# Side-chain changes at an antibody interface with a DUF4440 protein

## The covered surface

The antibody Fv covers a run of strands and loops on a DUF4440 domain-containing protein from Bacillaceae, together with an adjoining helix. This surface offers exposed backbone groups, nonpolar patches and side chains of both charges. Every structure and binding effect described here is a computational prediction, not a measurement.

Target sequence: METALEKHLYQLETKLLEGEVRKSATSLNELLADDFLEFSSTGKAYGKEHVLKRLPGEDDPGFLLDDFHCTPLSPESAMTSFRIYIQKTDKHSLRTSVWKRTDGKWQMTFHQGTMIGD

Starting Fv: VH: QVQLVQSGAEVKKPGSSVKVSCKASGYNIRKYTMHWVRQAPGQGLEWMGEIYPFIDLIDYNQRFKGRVTITADESTSTAYMELSSLRSEDTAVYYCARLLYSNEDPDGIWGQGTLVTVSS VL: DIVMTQTPLSLSVTPGQPASISCRSSQSLVDDYGFTLLHWYLQKPGQSPQLLIYEVSNRFSGVPDRFSGSGSGTDFTLKISRVEAEDVGVYYCMQDFGVSVTFGQGTKLEIK

Here is the predicted structure of the unmutated complex.
Amino acid sequence: METALEKHLYQLETKLLEGEVRKSATSLNELLADDFLEFSSTGKAYGKEHVLKRLPGEDDPGFLLDDFHCTPLSPESAMTSFRIYIQKTDKHSLRTSVWKRTDGKWQMTFHQGTMIGD
Amino acid sequence: QVQLVQSGAEVKKPGSSVKVSCKASGYNIRKYTMHWVRQAPGQGLEWMGEIYPFIDLIDYNQRFKGRVTITADESTSTAYMELSSLRSEDTAVYYCARLLYSNEDPDGIWGQGTLVTVSS
Amino acid sequence: DIVMTQTPLSLSVTPGQPASISCRSSQSLVDDYGFTLLHWYLQKPGQSPQLLIYEVSNRFSGVPDRFSGSGSGTDFTLKISRVEAEDVGVYYCMQDFGVSVTFGQGTKLEIK
Repeated sequence: METALEKHLYQLETKLLEGEVRKSATSLNELLADDFLEFSSTGKAYGKEHVLKRLPGEDDPGFLLDDFHCTPLSPESAMTSFRIYIQKTDKHSLRTSVWKRTDGKWQMTFHQGTMIGD
Repeated sequence: QVQLVQSGAEVKKPGSSVKVSCKASGYNIRKYTMHWVRQAPGQGLEWMGEIYPFIDLIDYNQRFKGRVTITADESTSTAYMELSSLRSEDTAVYYCARLLYSNEDPDGIWGQGTLVTVSS
Repeated sequence: DIVMTQTPLSLSVTPGQPASISCRSSQSLVDDYGFTLLHWYLQKPGQSPQLLIYEVSNRFSGVPDRFSGSGSGTDFTLKISRVEAEDVGVYYCMQDFGVSVTFGQGTKLEIK
């Protein structure tokens, strides 16, 4: 079952994986909430400031997204889940993001990846 | 401009505690992790722990577990590190540092260091 | 904890000559985004440590281009193409990949 919200958040998630978007502080600033929080697979916590400073210097990792699912939490919030393969590192992960609609815009407020081992 | 200014040198007796302050200016301490690192005389750098005030996430080097308390007061823009049950081996310079890395200022900023001397 | 091993621990160099410092980690330092979280610091005599190189090879603002970093996996190198008197101090590699930050033992650079 695919909803308009699911299609929209799929487009935003795939947009965040594009090399051009990940190199653009302006685009990242529009897609990430001011209170954005990310947990790394090693248990580090990063905020929006960290992402905005770091991602523009990245070489494109080559993300491939699969198994996308959207779970509405409220009229103004949703959780996404999906699988990521990173071509540069040959690693797979399961990902979860929380999105919130504020002032008519959907922005990511939380992201966490769990690496698929070995 | 970003600065980290630490409290002054202290002389302490074994078994007591010390609390070192680190006042941040030029940025919002809520947004960045603050680290504490010490250096015994003639020795290398030893990480003690960190605090990310945004979510009050605190991590300690397990070597100091139970003796170190790290806190932050956003209203005064000041971080603190308290080390208890002091021993002579705790004589060191204690640094606060912001270790968020990029090619842009103001990352990589360290405080001036606080000498703590533990003597009988 | 991730163990960081530096070699040599002491280095005496004639001005104008190159210097090279090795750092080896006990495990990979590659994060979720493909960045390698290995950094180099210089502590000049009587000063706080200062960031020199971040993420293996990126020079921090104001660092002269005679400093370069390289490496991959678990083996990393800091090179100074021509040592100058102002380069004296102790060089540390550092990782912030793990929950605990760890430093190498330090390499003391002296002018011969």

Binder residues carry the prefix H: or L: for the heavy or light chain, and target residues carry none. Numbering is sequential along each chain and follows no antibody scheme.

In the starting model, the heavy chain lies against Leu37, Ala45, Tyr46 and the helix at Glu49 and His50, while the light chain meets Glu38, Ser41, Thr42 and Arg54. Both chains reach Lys44. Each mutant is built on and compared with the parent sequence, meaning the best design so far, and only favorable mutants replace it.

## The charged side chains Lys44, Lys53 and Arg54

The first mutant combines H:Asp107 to Leu, L:Glu55 to Arg and L:Phe97 to Asn, and is computed to be strongly unfavorable. In the parent sequence, H:Asp107 pairs with Lys53, L:Glu55 pairs with Arg54, and L:Phe97 rests on Thr42 while hydrogen bonding to it through the backbone. The mutant cannot be placed reliably on the target. Lost charge complementarity and lost ring packing are plausible causes, but their effects cannot be separated.

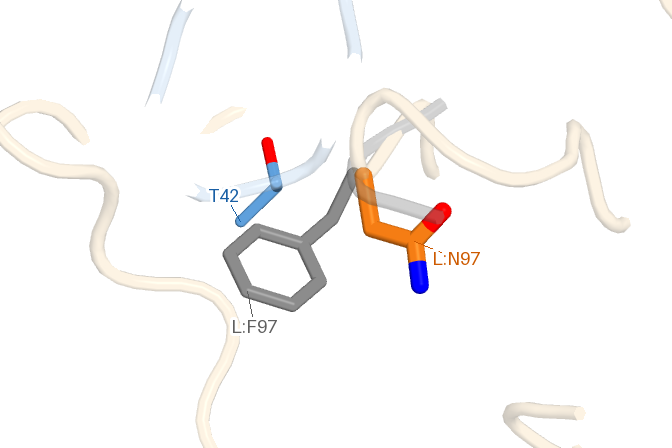
L:Phe97 to Asn beside Thr42, with the old side chain in gray, the new one in orange and the target in blue. In every panel, a dashed line is a polar contact in that particular model; the text counts only contacts that most of the models share.

H:Glu50 to Tyr, made alone, is computed to be unfavorable. The glutamate forms a salt bridge with Lys44, whereas the tyrosine finds no lasting partner, and the backbone hydrogen bond from L:Gly98 to Lys44 also disappears. A bulky, uncharged ring appears to be a poor substitute for a carboxylate beside this lysine.

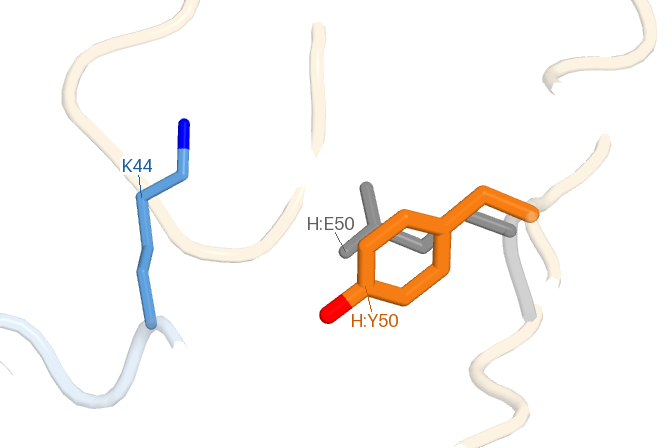
H:Glu50 to Tyr, shown with target Lys44.

## CDR-L1 and the heavy-chain loops

Pairing L:Tyr33 to Phe with L:Phe35 to Tyr is computed to be favorable. L:Tyr33 lies against Arg22 and Glu38 and hydrogen bonds to the latter. Without the hydroxyl, the ring settles among Glu38, Phe39, Ser40, Arg95 and His111. L:Tyr35 retains the packing against Arg54 and Glu58 and adds a hydrogen bond to Glu58. Either the reseated ring or the added bond could explain the gain, and both mutations enter the parent sequence.

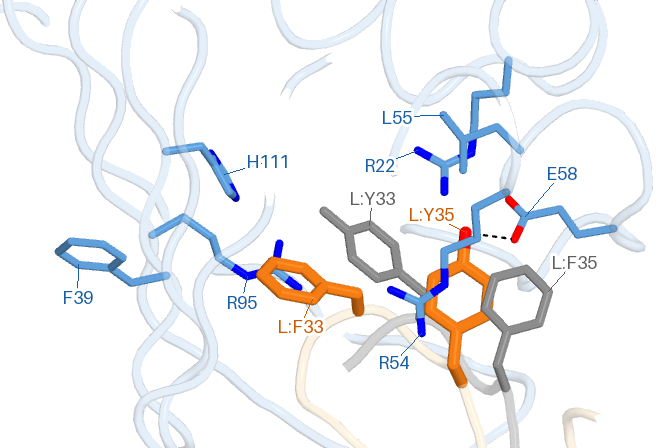
L:Tyr33 to Phe and L:Phe35 to Tyr among Arg22, Phe39, Arg54, Glu58, Arg95 and His111.

A mutant carrying H:Tyr32 to Lys, H:Ile55 to Phe and L:Asp32 to Trp is computed to be highly unfavorable. In the parent, H:Tyr32 contacts Glu49 and Lys53, and H:Ile55 covers Leu37 and Phe39. L:Asp32 fits against Ser40, Ser41, Gly113 and Met115, hydrogen bonding to Ser41 and, through its own backbone, to Arg95. No dependable arrangement emerges for the mutant. Tryptophan may be too large for the aspartate's site, although the heavy-chain mutations could contribute.

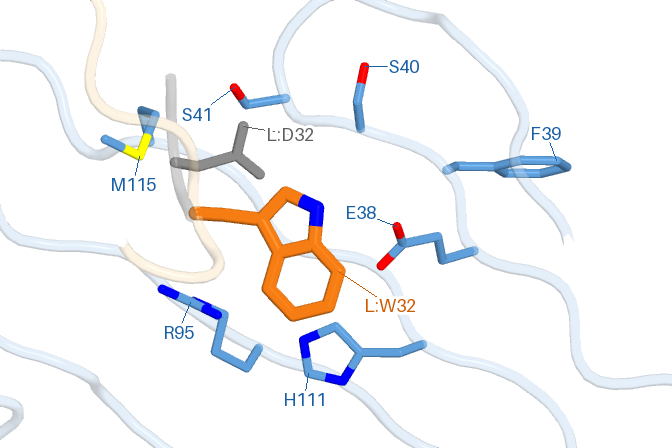
L:Asp32 to Trp with target residues including Ser40, Ser41, Arg95 and Met115.

Together, H:Tyr52 to Gly, L:Asp32 to Leu and L:Gly34 to Thr are computed to be strongly unfavorable. H:Tyr52 normally lies across Ala45 and Tyr46 and hydrogen bonds to the Gly47 backbone, while L:Gly34 only grazes Ile86 and Thr89. The mutant's placement is too uncertain to assign new contacts. Glycine removes the ring and leucine cannot reproduce the aspartate's side-chain bonds to Ser41, so both chains probably lose support.

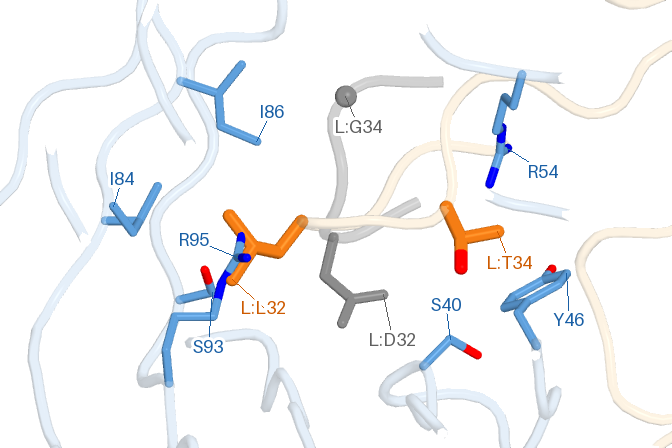
L:Asp32 to Leu and L:Gly34 to Thr, overlaid on the parent's pose, with Ser40, Ile84, Ile86 and Arg95.

The combination of H:Asp56 to Asn, H:Glu104 to Asp and L:Gly34 to Ala is computed to be favorable. Neither heavy-chain position holds a steady contact before or after, but the new alanine methyl meets Pro61 and Phe63. Nearby, L:Phe33 gains a backbone hydrogen bond to Arg22, and L:Tyr35 gains packing against Arg22 and Leu55. The salt bridges from L:Asp31 and L:Glu55 to Arg54 are lost. Closer loop packing may outweigh that loss, though the alanine is not tested alone. All three mutations are carried forward.

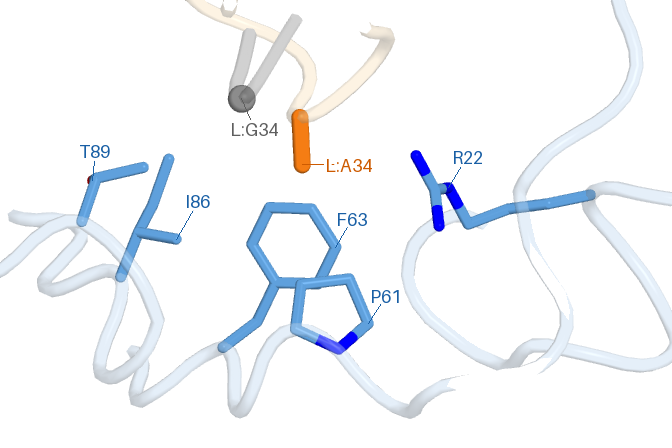
L:Gly34 to Ala with Arg22, Pro61, Phe63, Ile86 and Thr89.

## The strand from Gly43 to Gly47

H:Glu50 to Asp with L:Leu37 to Asp is computed to be unfavorable. The salt bridge from H:Glu50 to Lys44 disappears, as does the faint contact of L:Leu37 with Tyr46, and neither aspartate engages the target steadily. L:Asp96 gains a backbone hydrogen bond to Lys44. The shorter acid at H:50 probably cannot reach the lysine, but the new light-chain charge may also carry a cost.

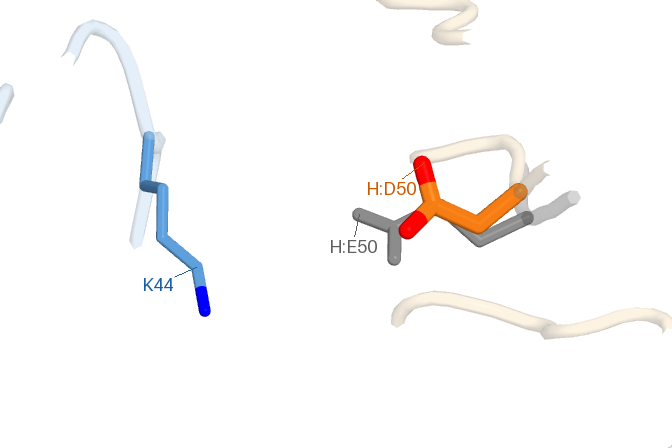
H:Glu50 to Asp, shown with target Lys44.

The single mutation H:Leu57 to Lys is computed to be favorable. Leucine only brushes Ala45, whereas lysine packs against it and hydrogen bonds to the Gly43 backbone. The long side chain seems suited to this strand because it offers both a nonpolar stem and an amino group that can reach an exposed carbonyl. H:Lys57 joins the parent sequence.

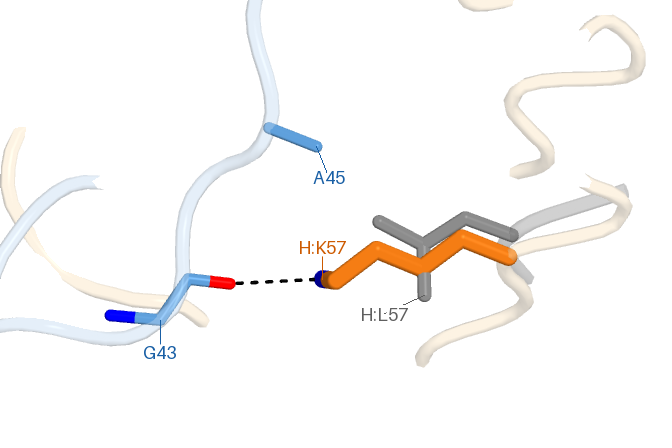
H:Leu57 to Lys beside Gly43 and Ala45.

Changing H:Tyr52 to Phe is computed to be about neutral, so tyrosine stays. Phenylalanine gives up the hydrogen bond to Gly47 but lies against Ala45, Tyr46 and Gly47, with small contact changes elsewhere. This suggests that the ring matters more than its hydroxyl.

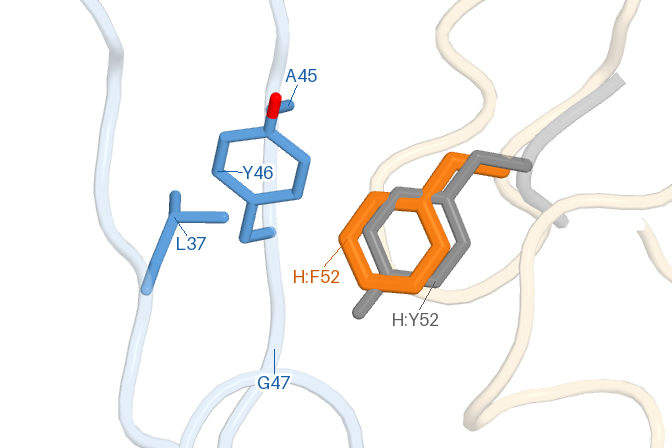
H:Tyr52 to Phe with target Leu37, Ala45, Tyr46 and Gly47.

## The helix from Glu49 to Lys53

The mutant with H:Tyr32 to Ala, H:Ser102 to Thr and L:Leu37 to Ile is computed to be unfavorable. Packing of H:32 against Glu49 and of H:102 against Lys53 becomes marginal, and L:37 loses its light touch on Tyr46. H:Lys31 and H:Leu100 also stop packing against Glu49 and Lys53, respectively. A looser hold on the helix is the likely cost, despite a new salt bridge from L:Asp96 to Lys44.

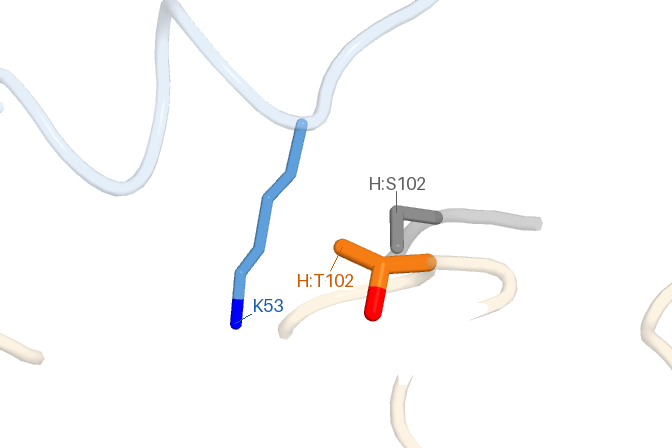
H:Ser102 to Thr, shown with target Lys53.

For H:Tyr32 to His, the computed effect is essentially neutral, and the mutation is not kept. Histidine preserves the packing against Glu49. H:Leu100 leaves His50 and Lys53, while H:Tyr101 comes against Lys53. A smaller, polar ring apparently serves about as well as tyrosine here.

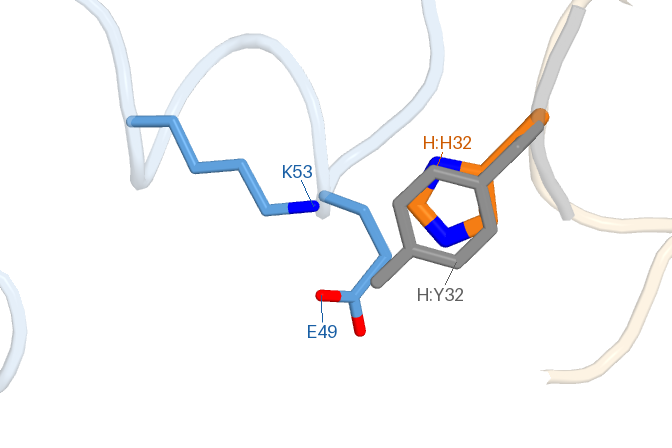
H:Tyr32 to His with Glu49 and Lys53.

## Around Glu38 and Lys44

L:Phe33 to His together with L:Gly98 to Leu is computed to make little difference, and the parent sequence stands. Histidine loses the contact with His111 but stays against Glu38 and hydrogen bonds to it. Leucine rests on Thr42, and the glycine's backbone bond to Lys44 is gone. Lys44 also loses H:Glu50 but gains contacts with L:Asp96 and L:Val99. Farther away, L:Glu55 pairs again with Arg54 and H:Leu100 leaves the helix. These gains and losses appear to cancel.

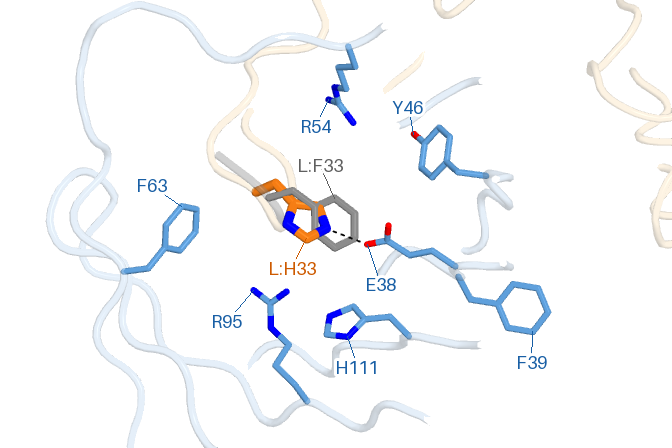
L:Phe33 to His with target residues including Glu38, Phe39, Arg95 and His111.

L:Val101 to Asp is computed to be roughly neutral and is not retained. Valine scarcely reaches Lys44, whereas aspartate forms a salt bridge with it, and L:Val99 loses its contact with Gly43. The new pairing may add little because Lys44 already has an acidic partner, or because removing water from the carboxylate offsets the attraction.

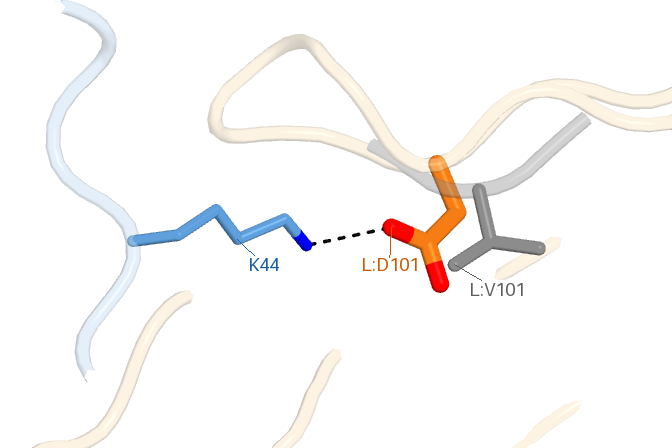
L:Val101 to Asp beside target Lys44.

Combining H:Tyr52 to Leu, H:Leu100 to Ala and L:Phe33 to Asp is computed to be very unfavorable. H:Leu52 keeps Ala45 but loses Tyr46 and the bond to Gly47, and H:Ala100 no longer reaches His50 or Lys53. L:Asp33 contacts Phe63 and pairs with Arg95, but replaces ring packing against Glu38 and His111 with a negative charge close to Glu38. Reduced packing and charge repulsion may both contribute.

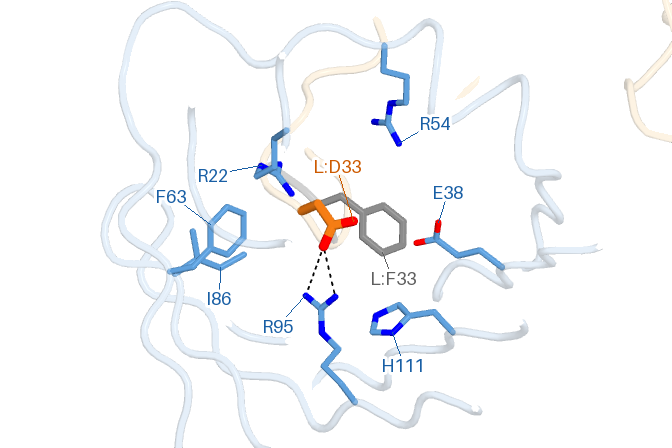
L:Phe33 to Asp with target residues including Glu38, Phe63, Arg95 and His111.

## The light chain near Arg54

On its own, L:Asn58 to Met is computed to be strongly unfavorable. Asparagine has no persistent target contact, and methionine merely skims Lys53 and Arg54, yet the binder shifts on the target. H:Lys31 and H:Tyr32 lose their packing against Glu49, and H:Glu50 parts from Lys44, while L:Phe33 gains Phe39, Ser40 and Arg95. The heavy-chain losses may account for the penalty, but the local contacts do not explain the shift.

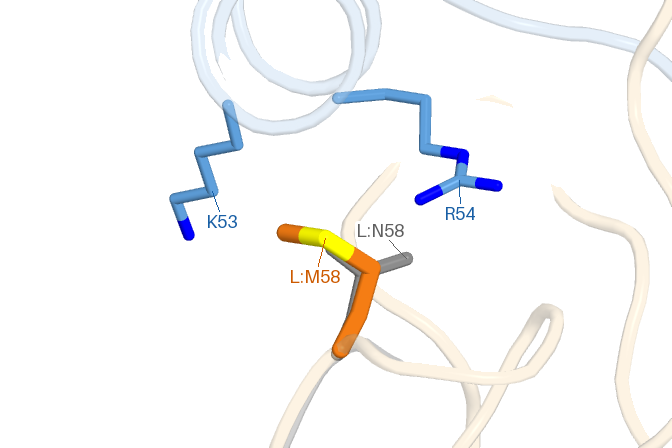
L:Asn58 to Met near Lys53 and Arg54, with the parent binder overlaid on the mutant's pose.

A mutant with L:Val30 to Leu, L:Phe33 to Tyr and L:Tyr35 to Phe is computed to be unfavorable. Leucine firms up a marginal contact with Thr89. L:Tyr33 regains Arg22 and the hydrogen bond to Glu38 but leaves His111, while L:Phe35 keeps Arg54 and trades Leu55 and Pro56 for Gly57 and Glu58. The aromatic mutations restore the starting residues, so the result agrees with the earlier exchange, although the leucine's share is unknown.

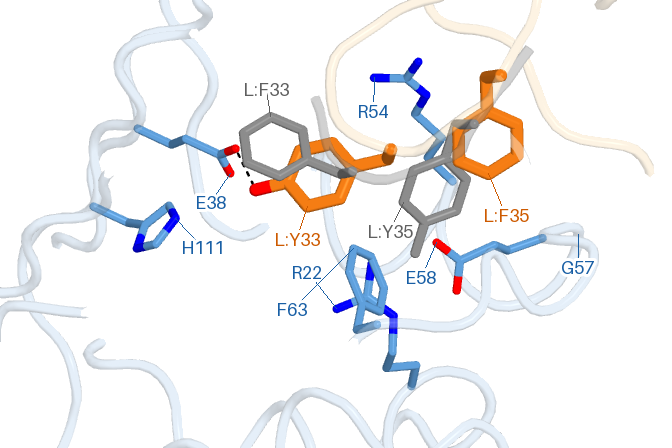
L:Phe33 to Tyr and L:Tyr35 to Phe with Arg22, Glu38, Arg54, Gly57, Glu58 and His111.

## The whole interface

The best design carries H:Asp56 to Asn, H:Leu57 to Lys, H:Glu104 to Asp, L:Tyr33 to Phe, L:Gly34 to Ala and L:Phe35 to Tyr. It is computed to be far more favorable than the starting Fv, and its interface is predicted with confidence.

Final Fv: VH: QVQLVQSGAEVKKPGSSVKVSCKASGYNIRKYTMHWVRQAPGQGLEWMGEIYPFINKIDYNQRFKGRVTITADESTSTAYMELSSLRSEDTAVYYCARLLYSNDDPDGIWGQGTLVTVSS VL: DIVMTQTPLSLSVTPGQPASISCRSSQSLVDDFAYTLLHWYLQKPGQSPQLLIYEVSNRFSGVPDRFSGSGSGTDFTLKISRVEAEDVGVYYCMQDFGVSVTFGQGTKLEIK

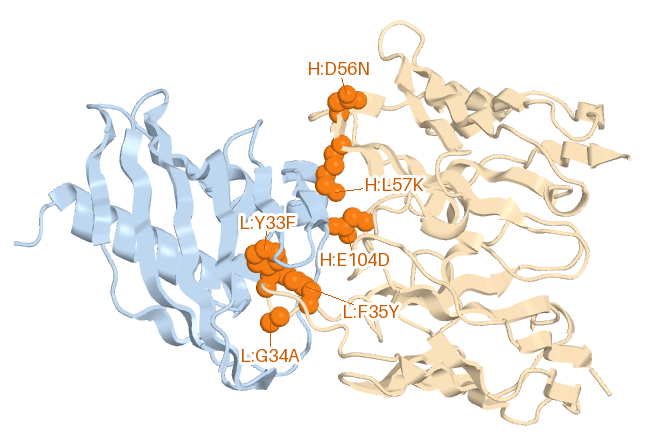
The final complex, with the target in pale blue, the binder in pale orange and side chains that differ from the start as orange spheres.

On the heavy chain, the predictions favor a ring at H:52 over Ala45 and Tyr46, a lysine at H:57 reaching the Gly43 backbone, and a glutamate at H:50 long enough to meet Lys44. Along the helix, they favor tyrosine or histidine at H:32 against Glu49, with H:Leu100, H:Ser102 and H:Asp105 surrounding Lys53 in the final model.

On the light chain, they favor aspartate at L:32 bonded to Ser41, followed by phenylalanine, alanine and tyrosine. These were introduced in combinations and cover, respectively, Glu38 and His111, Pro61, and Arg54 through Pro56. The CDR-L3 backbone adds hydrogen bonds to Thr42 and Lys44.

The predictions disfavor methionine at L:58 and tyrosine at H:50, as well as combinations that shrink the heavy-chain packing residues, put a large nonpolar side chain at L:32, or bring like charges near Glu38 or Arg54. Added salt bridges do not reliably improve predicted binding, and the favored designs pair close packing with hydrogen bonds to the target's exposed backbone.